Biochemist: The target is a YhcG N-terminal domain-containing protein: MNIIKNDNKYGKFLREIKERIYRSQYDALKAVNKELISLYWDIGRGVIEKQKLFGWGKSVVEKLAEDLQKEFPGIQGFSKDNIWRMRKFYLNYVNNLKLAPVVQEISWAKNVVILESCKNDLERELKGSHLINSARD

The starting design is a 65-residue minibinder: EEEAIEILRQIAIDLFQNADDEDLEAAKKKLKRLKKRYPDDEDFIRFMVGLESAVGGDPEEFRNQ

Co-folded model of the target and the binder:
Amino acid sequence: MNIIKNDNKYGKFLREIKERIYRSQYDALKAVNKELISLYWDIGRGVIEKQKLFGWGKSVVEKLAEDLQKEFPGIQGFSKDNIWRMRKFYLNYVNNLKLAPVVQEISWAKNVVILESCKNDLERELKGSHLINSARD
Amino acid sequence: EEEAIEILRQIAIDLFQNADDEDLEAAKKKLKRLKKRYPDDEDFIRFMVGLESAVGGDPEEFRNQ
Repeated sequence: MNIIKNDNKYGKFLREIKERIYRSQYDALKAVNKELISLYWDIGRGVIEKQKLFGWGKSVVEKLAEDLQKEFPGIQGFSKDNIWRMRKFYLNYVNNLKLAPVVQEISWAKNVVILESCKNDLERELKGSHLINSARD
Repeated sequence: EEEAIEILRQIAIDLFQNADDEDLEAAKKKLKRLKKRYPDDEDFIRFMVGLESAVGGDPEEFRNQ
């Protein structure tokens, strides 16, 4: 147990292993995040499209949340509130796809912060701009 | 506009990597400059204000005026 206690070579090796572990963890998290954001986009799009096609009301989101929990027991991320956020996420970016490469790099939690913050700040920005009237015809 | 998208994308990547306080401050400064360059682009302003909040800054400064 005492053969490597003060060996600078072992300390360097340990640091290299730790760095490789951290790098692997970050790479896996990034890949999972991009897939999760893509999935949530697809779900949000699907809800919007079906509501438009079939005239489904607000209850479809609650029913979908209940049915997904039955089909995938213990599944996380598919509460009715989170499905509403997926729907809002799609609507917010569907007409501004230039931001797609940016939002795919952001965790869902922080994407939700972006979606749900700034209501008062946005109202202040819009009231300070007189350009909006011509665009609303 | 393509330059702004790449700047925003790099900020998002830094945010995902648990950037330290120094990197987060740099991100906030970049966002302030971008908002000044696109003062009339409502979609950009809305996104950039939201991104500022996600970086860890609460936009309370703008709320309290």

Where do they meet?

Structural biologist: On a mostly helical surface of the target, with hydrophobic residues such as L29, L99, V102 and I114 alongside charged ones such as K98, E105 and K110. The binder faces it mainly with helices 1 and 3. All the structures and binding outcomes we discuss are computed predictions, not measurements.

Biochemist: Take the starting design as the baseline. Tighter or looser binding after swapping the binder's L to G at position 8 and R to K at position 46?

Structural biologist: Much looser, in the prediction. L8 in helix 1 rests against target V102, while R46 in helix 3 only grazes target L122. This candidate can't be placed reliably. Glycine removes a hydrophobic side chain and may weaken the helix, though the two swaps aren't separated.

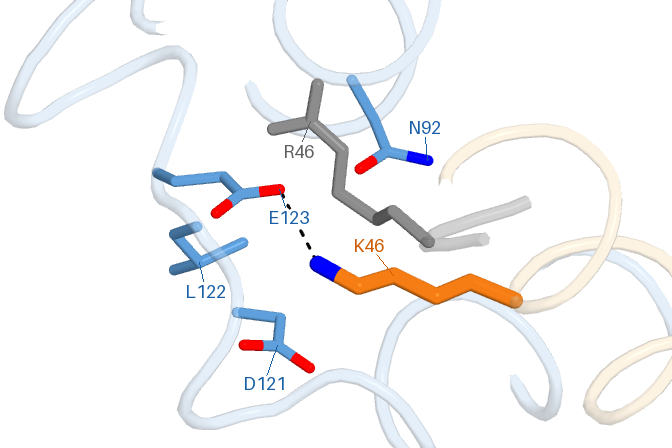
R to K at binder position 46, with the old side chain gray, the new one orange, and target N92, D121, L122 and E123 blue. These views use one predicted model apiece and draw its polar contacts as dashes; the text follows the consensus of the predictions, so the two can differ.

Biochemist: Is F to G at position 16, with E to F at position 42, an upgrade over the baseline?

Structural biologist: No, it's a predicted downgrade, with an uncertain binding position. F16, in a binder loop, lies against target L29, K30 and N33, whereas E42 in helix 3 has no consistent partner. Losing the loop's aromatic ring seems the likelier cost.

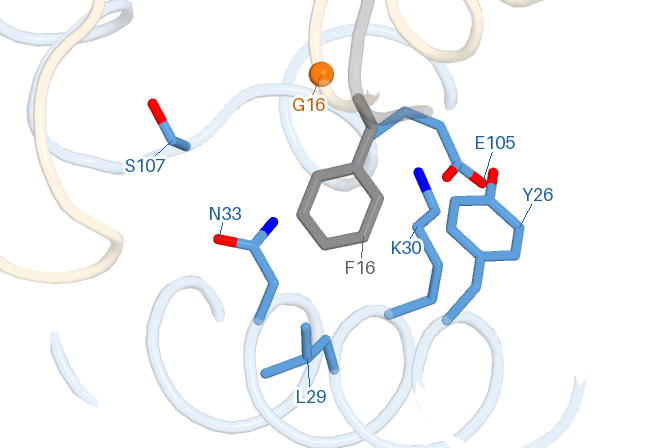
F to G at binder position 16, with target L29, K30 and N33.

Biochemist: S to A at position 53 and R to L at position 63: good idea or bad idea for binding?

Structural biologist: Good idea; predicted affinity rises, and this becomes the baseline. Position 53 skims target V113 and S117 either way. In helix 4, L63 settles against target E125, where arginine had no lasting contact, although binder A54 loses its packing with target K110 and V113. The new contact may help, as may alanine's preference for helices.

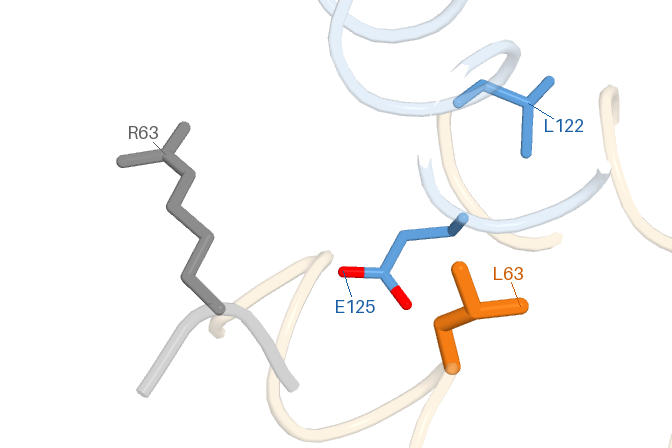
R to L at binder position 63, with target L122 and E125 and the old binder laid onto the new pose.

Biochemist: Tighter or looser after G to S at position 50 and L to H at position 63?

Structural biologist: Looser, as modelled. In helix 3, S50 presses against target I114, which glycine only brushed. H63 gives up target E125 for faint contacts with R85, A109 and V112. The binder shifts, perhaps to make room for serine, and gains elsewhere, including a backbone hydrogen bond from its L15 to target K110, apparently don't compensate.

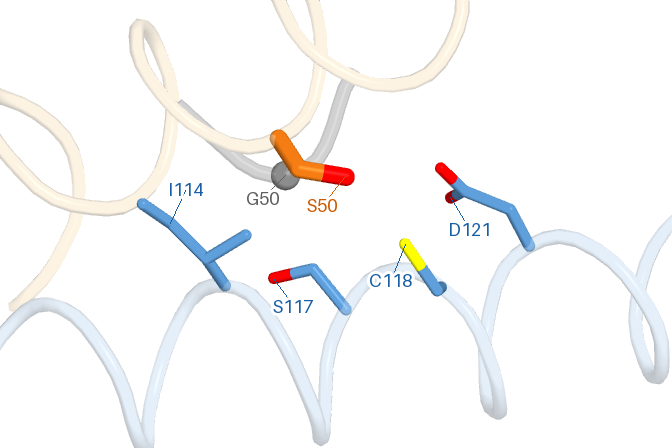
G to S at binder position 50, with target I114, S117 and C118.

Biochemist: Is I to Q at position 13, with F to A at position 47, an upgrade?

Structural biologist: No, a large predicted downgrade, with no dependable docking. I13 in helix 1 leans on target E105, and F47 in helix 3 nestles among target Y93, L99, V102, V103 and I114. Alanine would leave much of that hydrophobic pocket empty, though glutamine may contribute too.

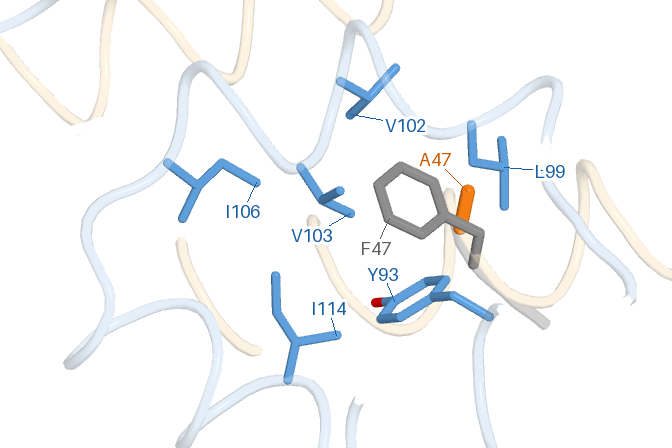
F to A at binder position 47, with target Y93, L99, V102, V103 and I114.

Biochemist: E to Y at position 42 and F to D at position 47: good idea or bad?

Structural biologist: Bad idea; predicted binding drops sharply, and no clear complex emerges. Binder E42 only brushes target L126. Aspartate at 47 would put a charge among nonpolar side chains, where shedding its water is probably expensive.

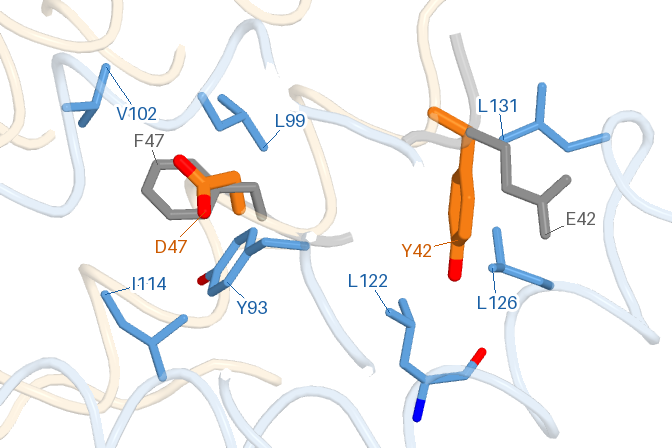
F to D at binder position 47 and E to Y at position 42, laid onto the earlier pose, with target Y93, L99, I114 and L126.

Biochemist: Tighter or looser after I to D at position 13 and G to T at position 50?

Structural biologist: Far looser by prediction, with the placement unresolved. Aspartate would bring a negative charge to target E105, where isoleucine rested. Threonine adds a branched side chain where glycine lies close to target I114, S117 and C118. Repulsion, crowding or both could be responsible.

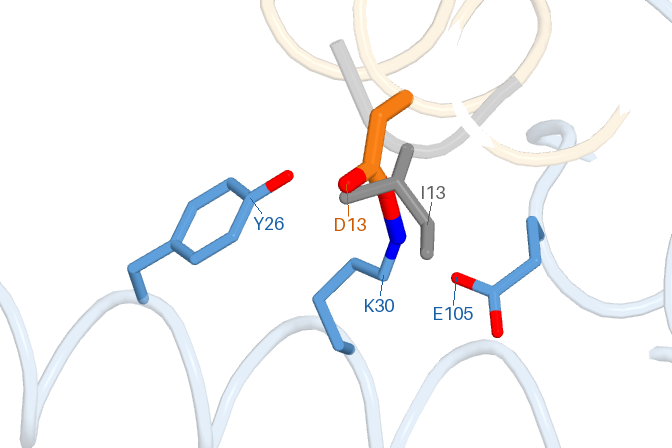
I to D at binder position 13, with target Y26, K30 and E105.

Biochemist: Is V to E at position 49, with L to F at position 51, an upgrade?

Structural biologist: No, it's a computed downgrade. Both lie in helix 3, where 49 has no regular target partner before or after. F51 meets target V102 and I114, whereas leucine lightly touched I106 and I114. But the binder moves, losing contacts that include its D41 salt bridge to target K98. The larger ring may fit at its neighbors' expense.

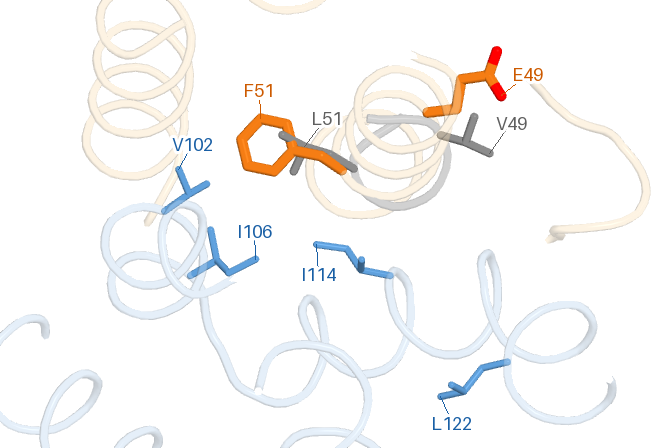
L to F at binder position 51 and V to E at position 49, with target V102, I106 and I114.

Biochemist: Q to L at position 17 and P to I at position 39: good idea or bad?

Structural biologist: Bad idea; modelled binding drops. Both are loop positions. L17 sits more firmly against target Y26 than glutamine did, but binder F16 loses target S107. Position 39 stays out of steady contact, so any cost there might come from losing proline's rigidity.

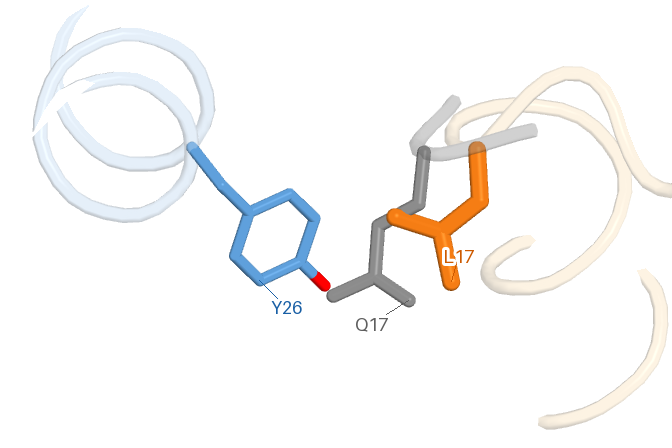
Q to L at binder position 17, with target Y26.

Biochemist: Tighter or looser after I to E at position 5 and N to D at position 64?

Structural biologist: Much looser is the prediction, without a trustworthy arrangement. I5 in helix 1 lies along target K98, and N64 in helix 4 just reaches target E125. Glutamate might pair with lysine, but it may be lysine's hydrocarbon stem that matters here. D64 could also repel target E125.

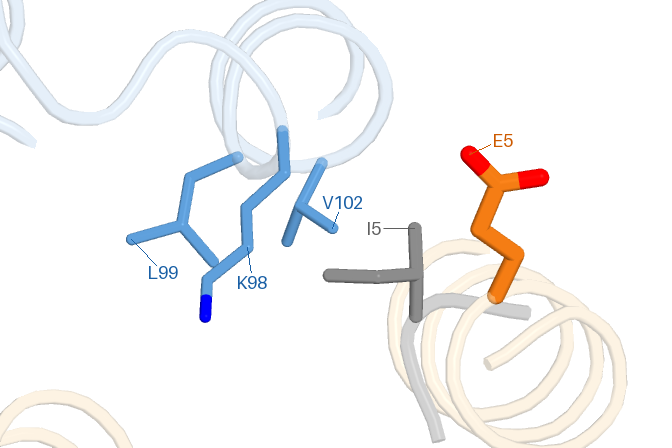
I to E at binder position 5, laid onto the earlier pose, with target K98, L99 and V102.

Biochemist: Is R to W at position 9, with P to Y at position 39, an upgrade?

Structural biologist: No, a steep predicted downgrade, and the candidate finds no convincing position. R9 in helix 1 rests on target P101 and forms a salt bridge with E105, which tryptophan cannot do. Binder P39 has no stable contact, but replacing it may also disturb its loop.

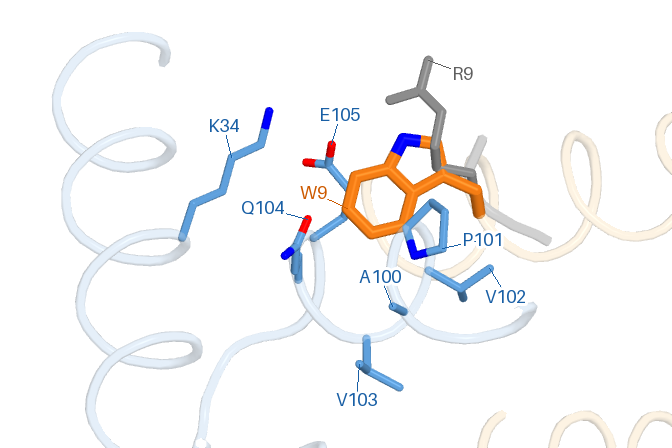
R to W at binder position 9, laid onto the earlier pose, with target P101, V102 and E105.

Biochemist: F to R at position 16 and Q to L at position 17: good idea or bad?

Structural biologist: Bad idea; expected affinity falls. R16 keeps target K30 and N33 and gains a salt bridge to E105 and a hydrogen bond to its backbone, but loses L29 and S107. L17 again meets target Y26, while binder R9 ends up near the like-charged target K30. The polar gains may not repay the lost ring, though L17 could share the blame.

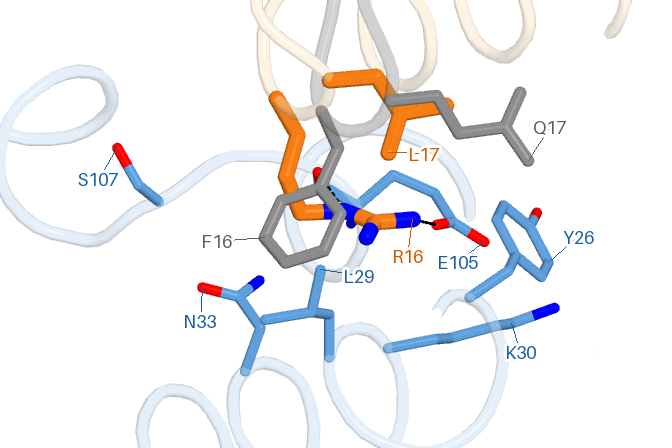
F to R at binder position 16 and Q to L at position 17, with target Y26, L29, K30 and E105.

Biochemist: Tighter or looser after E to I at position 42 and D to I at position 43?

Structural biologist: Neither, really; predicted binding holds steady, so the baseline stays. I42 loses a glancing contact with target L126, and I43 sits against target N96 as aspartate did. Packing is both gained and lost elsewhere. This end of helix 3 seems tolerant.

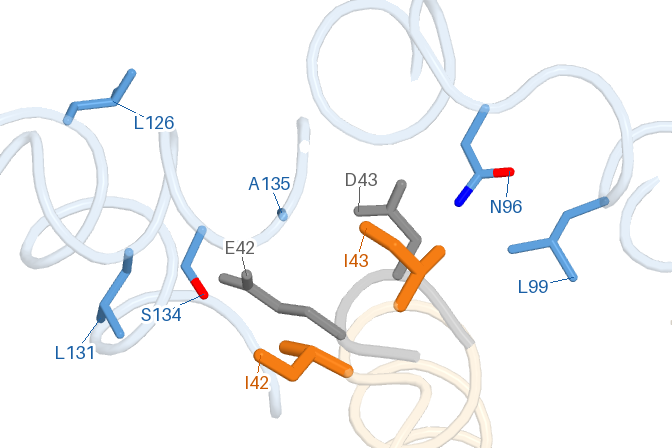
D to I at binder position 43 and E to I at position 42, with target N96, L99 and L126.

Biochemist: Is F to T at position 16, with R to V at position 46, an upgrade?

Structural biologist: No, it's a major downgrade in the prediction. T16 hydrogen-bonds to the backbone of target E105 but gives up the ring's packing with L29, K30, N33 and S107. Binder R46, which in this baseline lies against target C118 and L122, becomes a valine touching I132 instead. Both shorter side chains may cover the target less well.

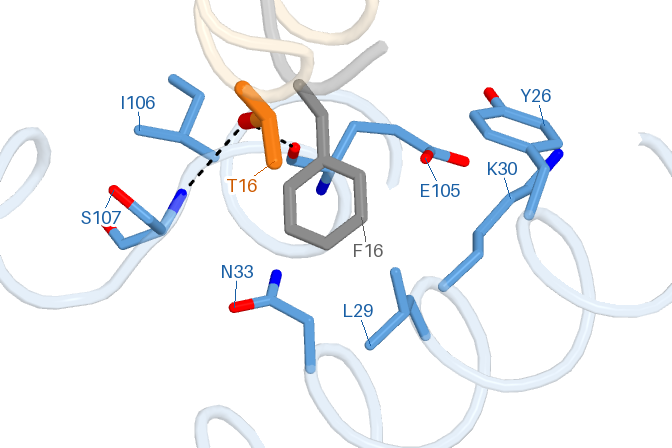
F to T at binder position 16, with target L29, K30, N33 and E105.

Biochemist: L to H at position 8 and I to M at position 13: good idea or bad?

Structural biologist: Bad idea; computed binding falls a long way, leaving no reliable contacts to inspect. Polar histidine probably suits target V102 less than leucine does, and methionine is floppier than the isoleucine beside target E105. Either could matter.

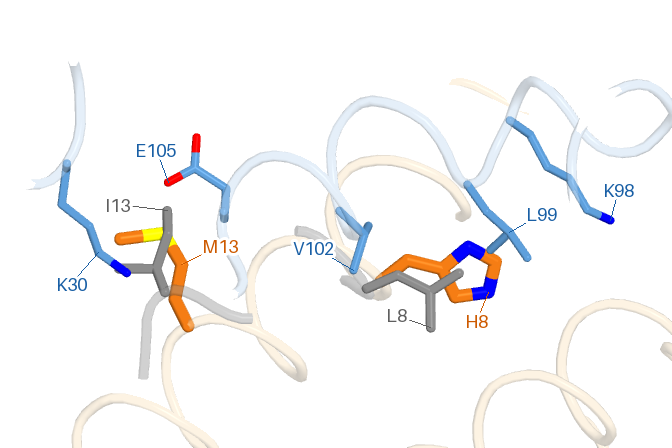
L to H at binder position 8 and I to M at position 13, with target V102 and E105.

Biochemist: Tighter or looser after R to I at position 9 and F to Q at position 44?

Structural biologist: Far looser, as predicted. I9 contacts target P101 and V102, but the salt bridge to E105 is gone. In helix 3, F44 covered target K98 and L99, while glutamine merely skims N96 and K98. Losing a charge pair and hydrophobic packing together plausibly explains it.

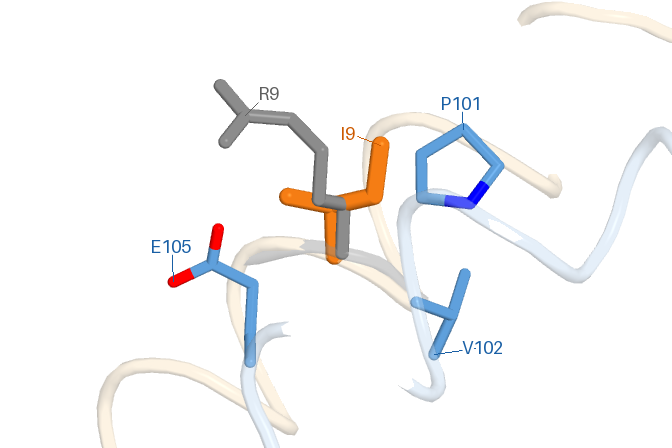
R to I at binder position 9, with target P101, V102 and E105.

Biochemist: Is D to E at position 41, with F to L at position 44, an upgrade?

Structural biologist: Yes, it's a predicted upgrade, and both swaps join the baseline. L44 keeps the packing against target K98 and L99, so a ring seems unnecessary there. In the loop, E41 only grazes target K98, losing aspartate's salt bridge. Binder A54 regains target V113, while other packing is lost. The contacts don't clearly explain the gain.

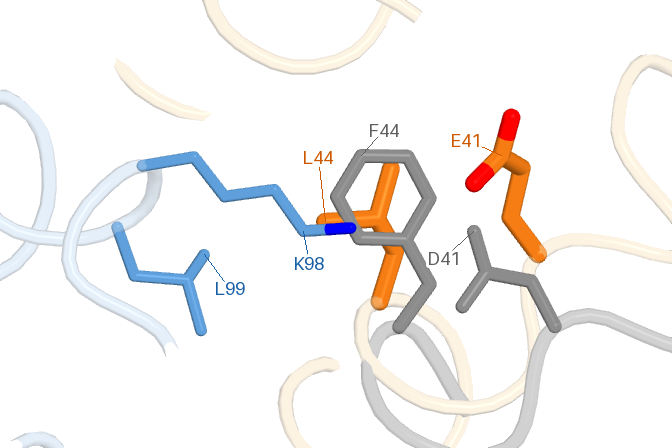
F to L at binder position 44 and D to E at position 41, with target K98 and L99.

Biochemist: A to L at position 12 and F to E at position 47: good idea or bad?

Structural biologist: Bad idea; predicted binding plunges, and the docking is uncertain. A12 in helix 1 sits against target I106, where leucine may be too large. Glutamate at 47 would trade the ring for a charge in the hydrophobic pocket.

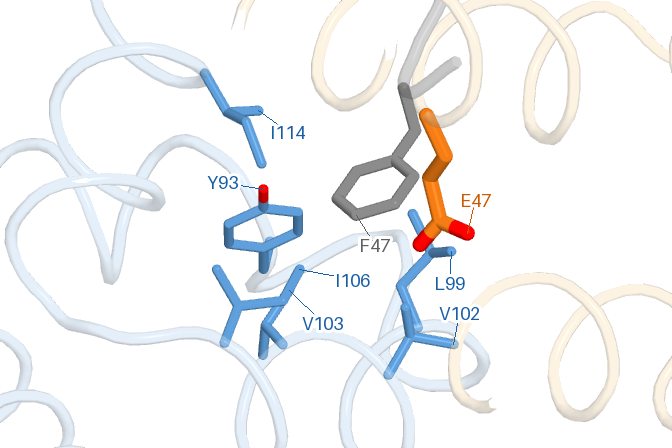
F to E at binder position 47, laid onto the earlier pose, with target Y93, L99, V102, V103 and I114.

Biochemist: Tighter or looser after E to D at position 1 and L to I at position 15?

Structural biologist: Tighter, as modelled, and both swaps are kept. In helix 1, I15 rests against target K110, which leucine only brushed in the baseline. At the binder's tip, D1 loses glutamate's packing and salt bridge with target K98, but binder D43 now pairs with that lysine. Either the firmer packing or the rearranged pairing may help.

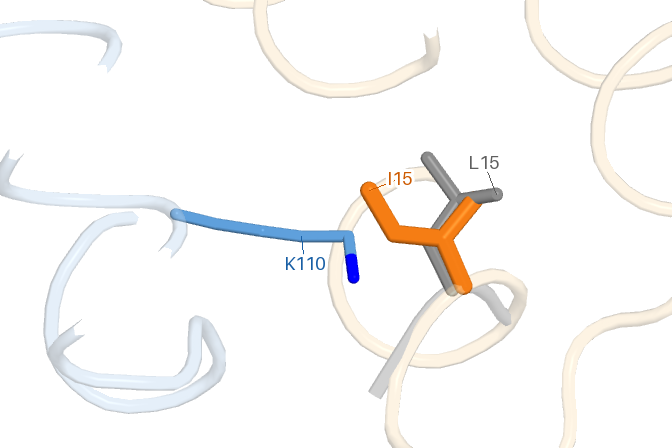
L to I at binder position 15, with target K110.

Biochemist: Which candidate ranks best overall?

Structural biologist: That last one, predicted to bind far better than the start: DEEAIEILRQIAIDIFQNADDEDLEAAKKKLKRLKKRYPDEEDLIRFMVGLEAAVGGDPEEFLNQ

It carries E to D at position 1, L to I at 15, D to E at 41, F to L at 44, S to A at 53 and R to L at 63, and its interface is predicted with confidence. The swaps come in pairs, so none earns individual credit.

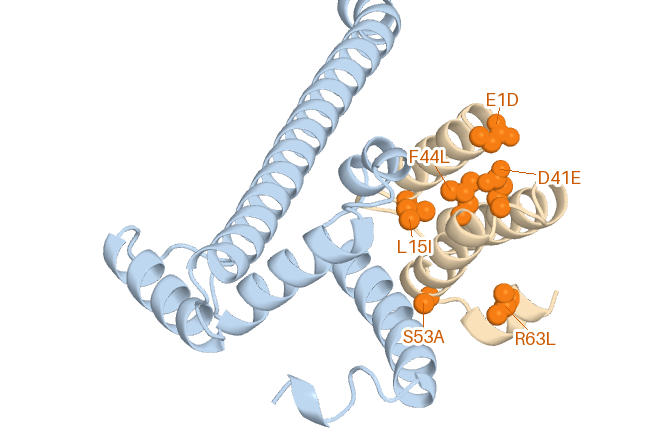
The final complex, with the target pale blue, the binder pale orange and side chains that differ from the start as orange spheres.

Biochemist: So what does this target want from a binder?

Structural biologist: The predictions favor a hydrophobic center: phenylalanine at binder position 47 among target Y93, L99, V102, V103, I106 and I114, flanked by leucines at 8 and 51 against target V102 and I114. They favor another ring at 16, over target Y26, L29, K30 and N33, and arginine at 9 to pair with target E105.

The target's charged residues also seem to offer packing surfaces. Binder I5 and L44 lie against K98, I13 against E105, and I15 against K110, while a nearby binder acid, here D43, meets the charge of target K98.

The predictions argue against small or charged residues at 47, losing the ring at 16 or the positive charge at 9, and polar replacements at 5, 8, 13 and 44. Extra bulk at 12, 50 and 51 also looks unfavorable, though all of these lessons are inferred from paired swaps.